User: The target is the phosphohistidine phosphatase SixA from Dichelobacter nodosus: MKRLIFWRHAEAGIGIGLSDLERTLSDEGQNQAKATAEWLRPFKSLPIYCSPSVRGQQTAAHLGKPVTIKELSPDEDLNTVFQALSKIKDSAIIVGHMPWIGRVVSELLGTPGGYLPFGYSEAVCLQSEDGVTWKMIARFNGETGQRTL

The starting design is an 87-residue minibinder: PHEEVREALREAAPLISMRKLRIIVDDYLVNSPELGKDPDYYLSISSGFSEEQKEALARLLDALAREVPSMTREEADEILEEVEREQ

Structure prediction before any mutation:
Amino acid sequence: MKRLIFWRHAEAGIGIGLSDLERTLSDEGQNQAKATAEWLRPFKSLPIYCSPSVRGQQTAAHLGKPVTIKELSPDEDLNTVFQALSKIKDSAIIVGHMPWIGRVVSELLGTPGGYLPFGYSEAVCLQSEDGVTWKMIARFNGETGQRTL
Amino acid sequence: PHEEVREALREAAPLISMRKLRIIVDDYLVNSPELGKDPDYYLSISSGFSEEQKEALARLLDALAREVPSMTREEADEILEEVEREQ
Repeated sequence: MKRLIFWRHAEAGIGIGLSDLERTLSDEGQNQAKATAEWLRPFKSLPIYCSPSVRGQQTAAHLGKPVTIKELSPDEDLNTVFQALSKIKDSAIIVGHMPWIGRVVSELLGTPGGYLPFGYSEAVCLQSEDGVTWKMIARFNGETGQRTL
Repeated sequence: PHEEVREALREAAPLISMRKLRIIVDDYLVNSPELGKDPDYYLSISSGFSEEQKEALARLLDALAREVPSMTREEADEILEEVEREQ
């Protein structure tokens, strides 16, 4: 049994004078990330892999210290992201960005060419028994507090 | 058909790499109306762009929003190949 938890970064500010990778979480983004991290507490022992972006790192930091993977960058193509994720052998938390995070989840759920929309700091937990077939077992939106089992 | 996207891609291709233009077109084909509402997406794809690059990008995004709903992936690929050959 393998679980992958996809966690979109929380809301970031415009970042006047900053590059995109340097944009930081807004005050509301910090609250969103905290809410999702509290919901993710049962999974805090899992490794966290994260985009190099400051907003991704700040989001992940509410739960634990992430390992940075450059191929999880915001403006990254889907094949590069999948190649990076293929190196993760066991259950993990993946902190990343729209649109690729929604496209990856849609692909794993068996809807190729589509995407699952993610709100800010939304986490989607996928589970597989065979490493090939995936199902969504839980979801939490850090922006609204909305959740499923 | 799809003259606005074709023209916008021709204007953008000297300024923005074809690799990046293909990614943006693919993003719109999959996610169209919801992608246009996400300011985080715009900030990410335009990072480091000059004002001239941002103007070309803005015209491309406007054209994509209008024409992608009626566009097949095959049609988009043909337009991208056409524009790339012209470079």

What does the site look like?

Advisor: All structures and binding effects described here are predicted by computation rather than measured. On binder helix 2, Arg19 and Lys20 pair with target Glu76 and Asp75, while Asp26 and Asp27 pair with target Arg103. Binder Val30 and Asn31 rest against target Tyr115. Further along, binder Asp38 and Asp40 meet a basic cluster of target Arg8, Arg23 and Arg55.

User: What happens in the first trial, with p.Arg19Asp and p.Asp40Glu in the binder?

Advisor: The pair is computed to be strongly unfavorable. Arg19 originally pairs with target Glu76, and Asp40, on helix 4, engages target His9, Arg23 and Arg55. The variant has no reliable placement, so its contacts are unknown. Charge repulsion at position 19 or an overlong acid at 40 could be responsible.

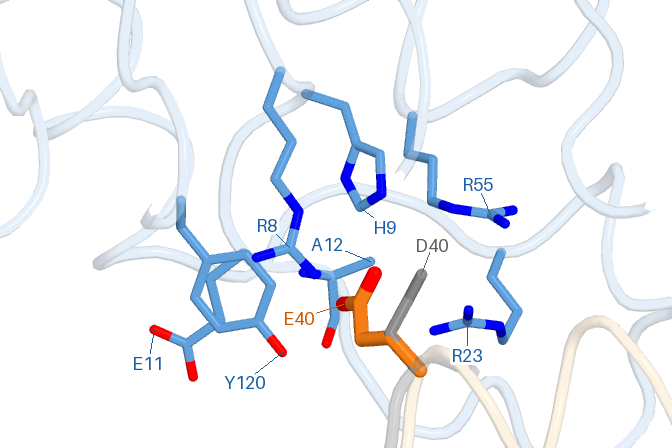
The p.Asp40Glu substitution, old side chain gray and new orange, with target residues including His9, Arg23 and Arg55 in blue. Dashes in these pictures mark polar contacts in a single prediction; the text goes by what most predictions agree on, which may be fewer bonds.

User: What about p.Asn31Leu with p.Leu43Asn?

Advisor: This is computed to be unfavorable. Loop residue Asn31 starts against target Tyr115, and Leu43, on helix 4, against target Ile14 and Arg23. The new arrangement is uncertain, though losing leucine's nonpolar surface is a plausible cost.

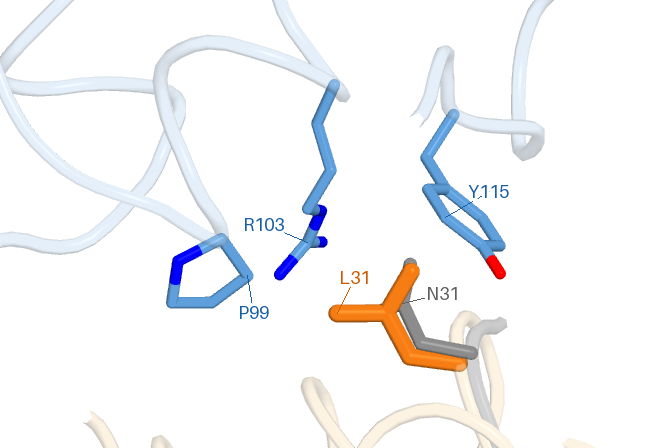
The p.Asn31Leu substitution with target Pro99, Arg103 and Tyr115.

User: And p.Val30Tyr with p.Asp40Gln?

Advisor: Together they are computed to be highly unfavorable, with no dependable pose. Tyrosine may crowd valine's place against target Arg103, Gly114 and Tyr115, while glutamine removes the charge behind Asp40's salt bridges.

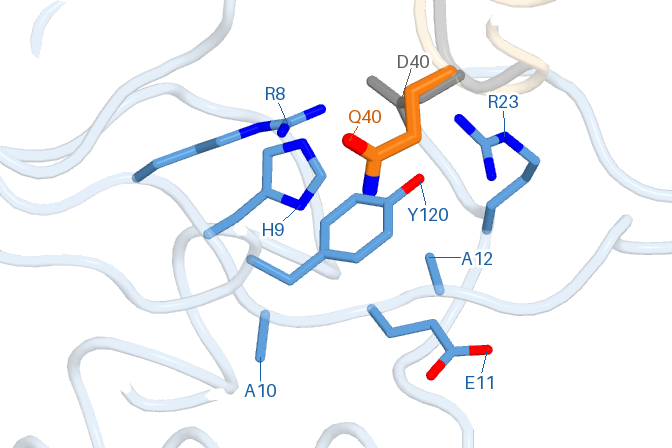
The p.Asp40Gln substitution with target Arg8, His9 and Arg23.

User: How do p.Asn31Ser and p.Asp38Tyr fare?

Advisor: Their effect is computed to be unfavorable. In these loop positions, serine may reach target Tyr115 less well, and tyrosine cannot keep Asp38's salt bridge to target Arg8. Both explanations are inferences, since the variant cannot be placed confidently.

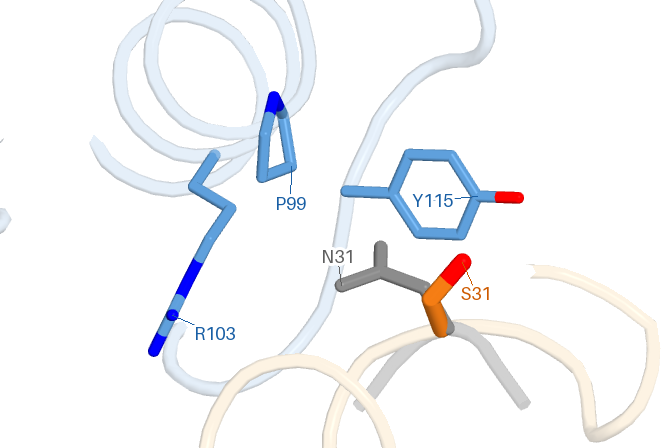
The p.Asn31Ser substitution near target Pro99, Arg103 and Tyr115.

User: What comes of p.Val30Gln with p.Leu43Lys?

Advisor: This trial is also computed to be unfavorable, and its geometry is unresolved. Nonpolar side chains facing target Tyr115 and Ile14 become polar, and the lysine may be repelled by target Arg23.

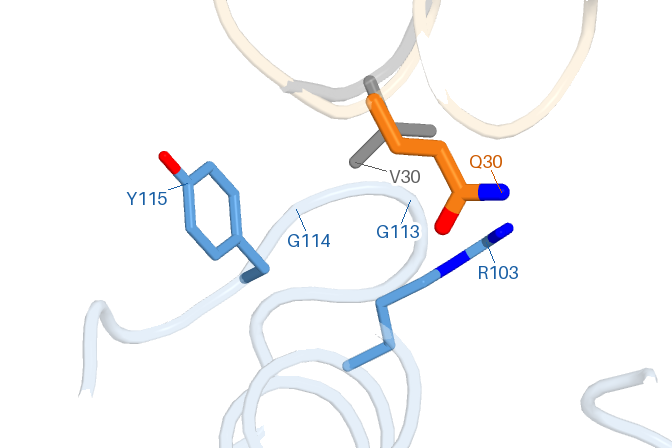
The p.Val30Gln substitution with target Arg103, Gly114 and Tyr115.

User: What does p.Ile45Val do?

Advisor: It is computed to be unfavorable. Ile45, on helix 4, only grazes target Asp75, yet trimming it leaves no reliable pose. The contacts do not explain this.

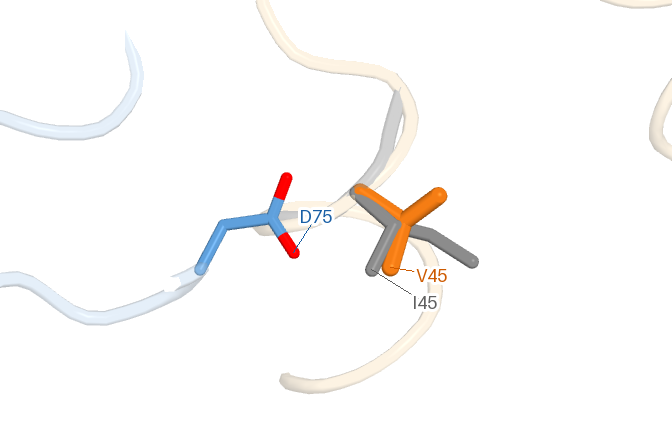
The p.Ile45Val substitution beside target Asp75.

User: And p.Leu43Gln?

Advisor: That substitution is computed to be strongly unfavorable. Leucine lies against target Ile14 and Arg23, and a polar amide probably replaces that packing poorly, although the new contacts are uncertain.

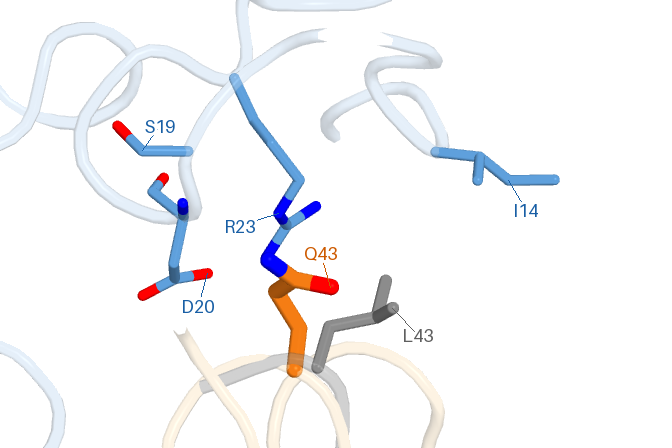
The p.Leu43Gln substitution with target Ile14, Asp20 and Arg23.

User: How about p.Asp40Gln alone?

Advisor: Alone, it is computed to be highly unfavorable, with no trustworthy placement. Aspartate hydrogen-bonds to target His9 and forms salt bridges with target Arg23 and Arg55. Glutamine can make hydrogen bonds but is neutral, suggesting that this pocket needs the negative charge.

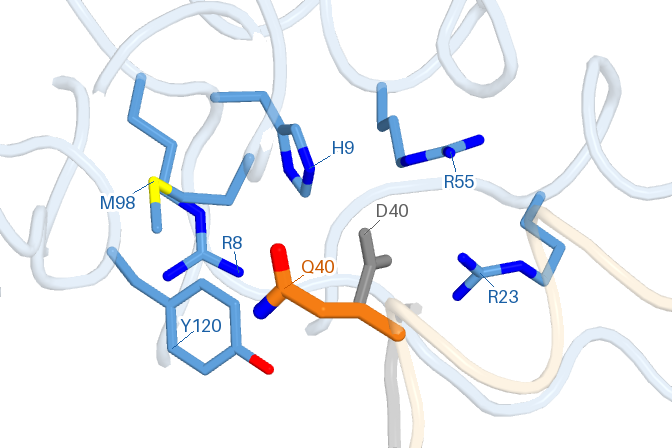
The p.Asp40Gln substitution among target His9, Arg23 and Arg55.

User: What follows from p.Lys20Tyr with p.Ser44Gln?

Advisor: The combination is computed to be very unfavorable. Lys20's salt bridge to target Asp75 is forfeited, and glutamine may be too long to reproduce Ser44's hydrogen bond from helix 4 to target Asp20. No clear pose emerges, and neither substitution can be singled out.

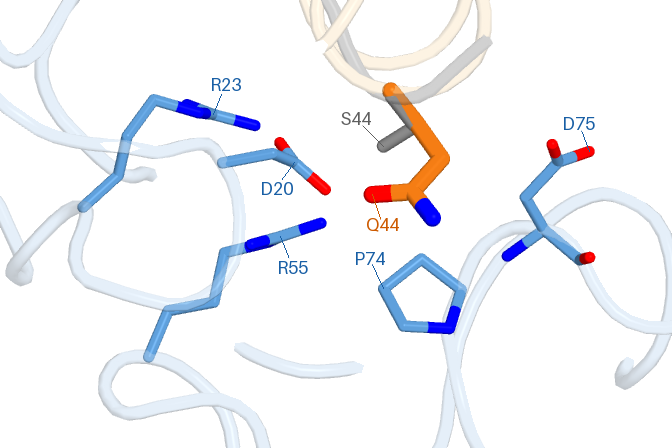
The p.Ser44Gln substitution with target Asp20, Arg55 and Asp75.

User: And p.Ile45Tyr?

Advisor: Tyrosine is computed to be strongly unfavorable, and the complex is poorly defined. Isoleucine's marginal contact with target Asp75 explains little. Since both smaller and larger replacements lose ground, its shape may help support helix 4.

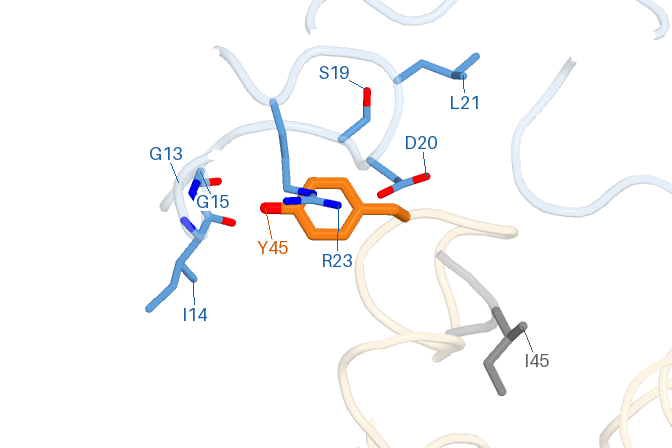
The p.Ile45Tyr substitution with target Ile14, Asp20 and Arg23.

User: What about p.Ser32Pro?

Advisor: Proline is computed to be favorable, so this variant replaces the starting sequence as the working design. Neither residue makes steady target contact from this loop, but binder Asp27 gains packing against target Pro99. Proline restricts the backbone and may settle the loop into a useful shape.

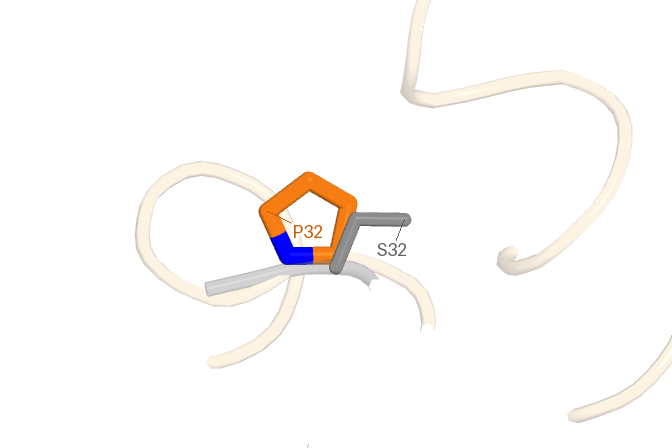
The p.Ser32Pro substitution in the binder.

User: How does p.Leu43Gln fare on this working design?

Advisor: It is computed to be unfavorable and is not kept. Glutamine retains leucine's contacts with target Ile14 and Arg23 and adds a hydrogen bond to that arginine, but binder Ile23 loses contact with target Asp77. The extra bond may not repay the cost of taking an amide out of water.

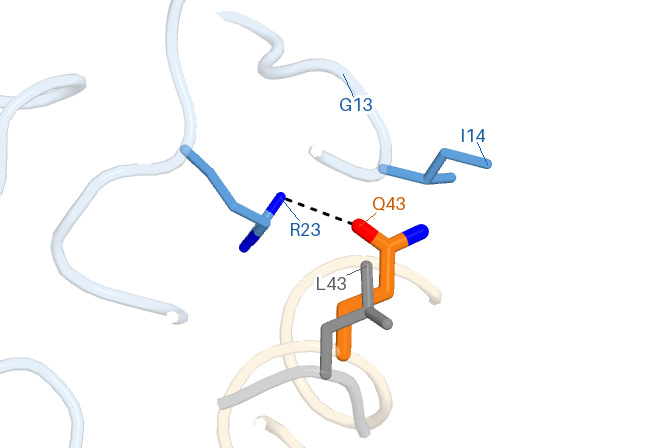
The p.Leu43Gln substitution with target Gly13, Ile14 and Arg23.

User: And p.Leu35Asp together with p.Leu43Gln?

Advisor: That pairing is computed to be highly unfavorable, without a credible pose. Leu35, on helix 3, only brushes target Pro99, while Leu43 covers target Ile14 and Arg23. Making both polar may remove too much hydrophobic support.

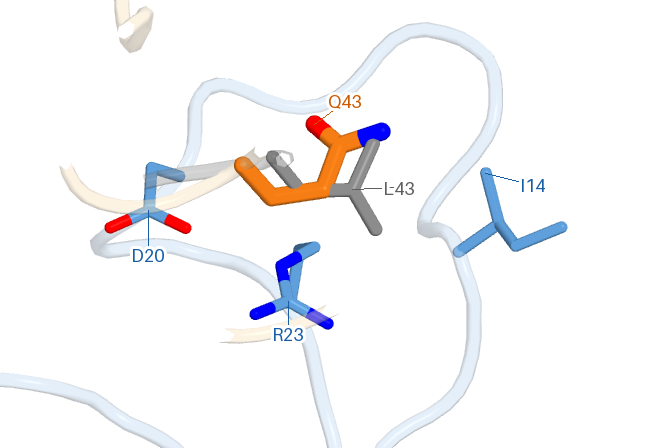
The p.Leu43Gln substitution near target Ile14, Asp20 and Arg23.

User: What does p.Leu35Asp do by itself?

Advisor: It is computed to be strongly unfavorable, and the binder's placement is uncertain. Losing a glancing contact with target Pro99 hardly accounts for that. Perhaps the new charge finds no partner in this setting.

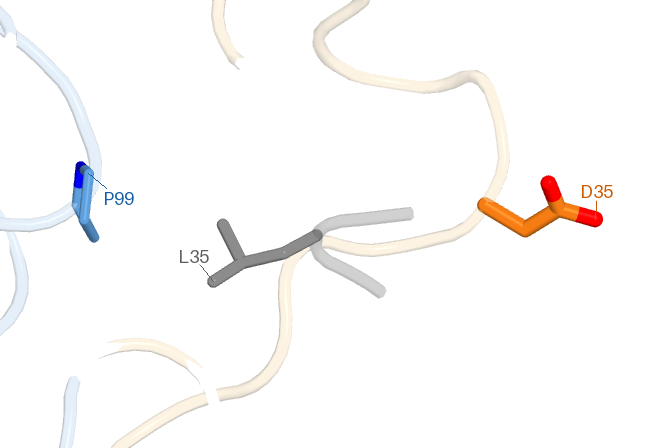
The p.Leu35Asp substitution beside target Pro99.

User: How about p.Asp27Tyr with p.Asp38Glu?

Advisor: These are computed to be unfavorable, and the binder shifts. Tyr27 keeps contact with target Pro99 and adds Met98 and Tyr115, but sacrifices the salt bridge to target Arg103. Glu38 lies against target Tyr120 instead of pairing with Arg8. Binder Ile23, Asn31 and Ser47 also lose their respective contacts with target Asp77, Tyr115 and Asp20. The new packing apparently does not compensate.

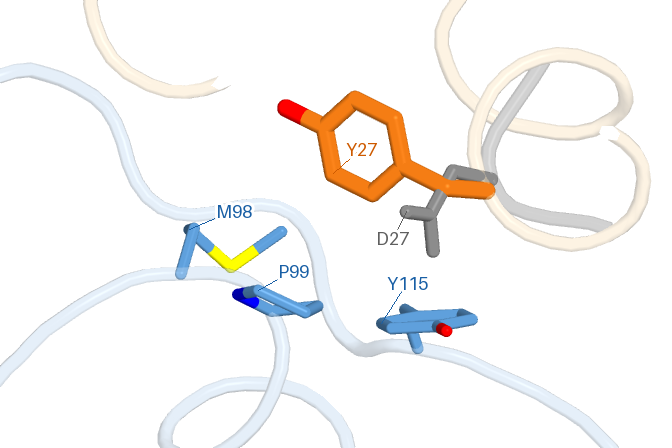
The p.Asp27Tyr substitution with target Met98, Pro99 and Tyr115.

User: What happens with p.Ile23Arg and p.Asn31Met?

Advisor: The pair is computed to be strongly favorable and joins Pro32 in the working design. On helix 2, Ile23 simply touches target Asp77, whereas binder Arg23 forms salt bridges with target Asp75 and Asp77 and hydrogen-bonds to the Asp75 backbone. Met31 keeps asparagine's contact with target Tyr115 and also reaches Pro99.

Elsewhere, binder Pro32 meets target Tyr115, Asp38 hydrogen-bonds to target Tyr120, and Asp40 pairs with target Arg8. Binder Ser44 loses hydrogen bonds to target Asp20 and Arg55, as does Ser47 to the Asp20 backbone. Charge matching and nonpolar packing may both help, but their shares cannot be separated.

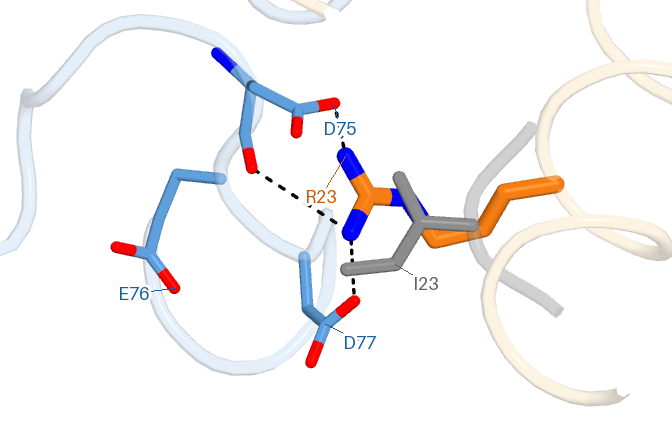
The p.Ile23Arg substitution with target Asp75, Glu76 and Asp77.

User: And p.Leu35Asp on this background?

Advisor: Here it is computed to be strongly favorable, and it is carried forward. Leu35 now rests against target Tyr115; aspartate instead hydrogen-bonds to that tyrosine and contacts target Met98. Binder Pro32, Tyr41 and Ile45 gain packing with target Pro117, Met98 and Asp75, respectively, although Asp26 loses its salt bridge to target Arg103.

The same substitution is strongly unfavorable without binder Arg23 and Met31. That pair probably brings position 35 within reach of a hydrogen-bond donor.

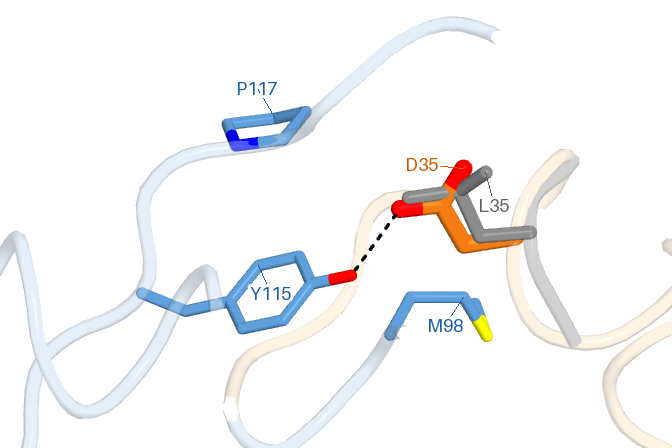
The p.Leu35Asp substitution with target Met98, Tyr115 and Pro117.

User: What about p.Thr72Ser?

Advisor: It is computed to be roughly neutral, so the working design keeps threonine. Neither side chain makes lasting contact with the target from this loop.

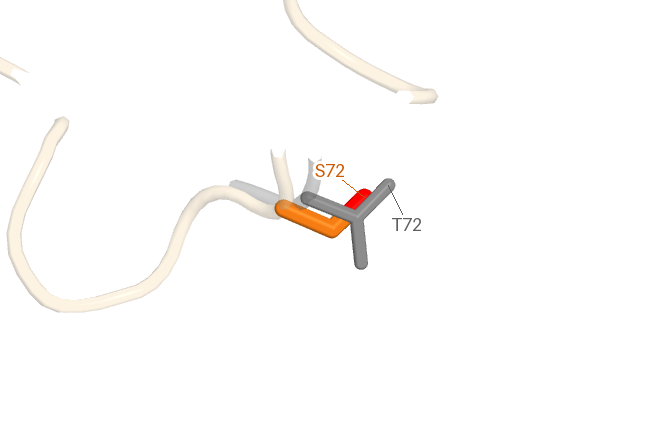
The p.Thr72Ser substitution in the binder.

User: Which design comes out best overall?

Advisor: The one carrying p.Ile23Arg, p.Asn31Met, p.Ser32Pro and p.Leu35Asp is computed to be far more favorable than the start, with a confidently predicted interface. Its sequence is: PHEEVREALREAAPLISMRKLRRIVDDYLVMPPEDGKDPDYYLSISSGFSEEQKEALARLLDALAREVPSMTREEADEILEEVEREQ

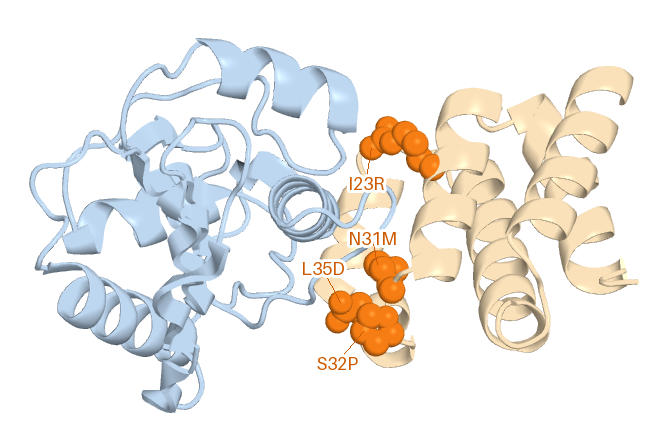
The final complex, target pale blue and binder pale orange, with side chains that differ from the start as orange spheres.

User: What does this target want from a binder?

Advisor: The predictions favor matched charges around a nonpolar patch. Basic residues at binder positions 19, 20 and 23 face the target's acidic loop from Asp75 to Asp77. Binder Asp27 pairs with target Arg103, while Asp38 and Asp40 serve the cluster of target Arg8, Arg23 and Arg55. Of these acids, only Asp40 is supported by a single-substitution trial.

Between the charged regions, the favored design sets Val30, Met31, Pro32 and Tyr41 against the surface formed by target Met98, Pro99, Tyr115 and Pro117. Aspartate at binder position 35 is favored only in the background where it can hydrogen-bond to target Tyr115. On helix 4, the predictions favor keeping Leu43 and Ile45.

They argue against neutralizing Asp40, making position 43 polar or resizing position 45, and, less directly, against trading salt bridges for aromatic bulk. They also favor revisiting a rejected substitution once its neighbors change.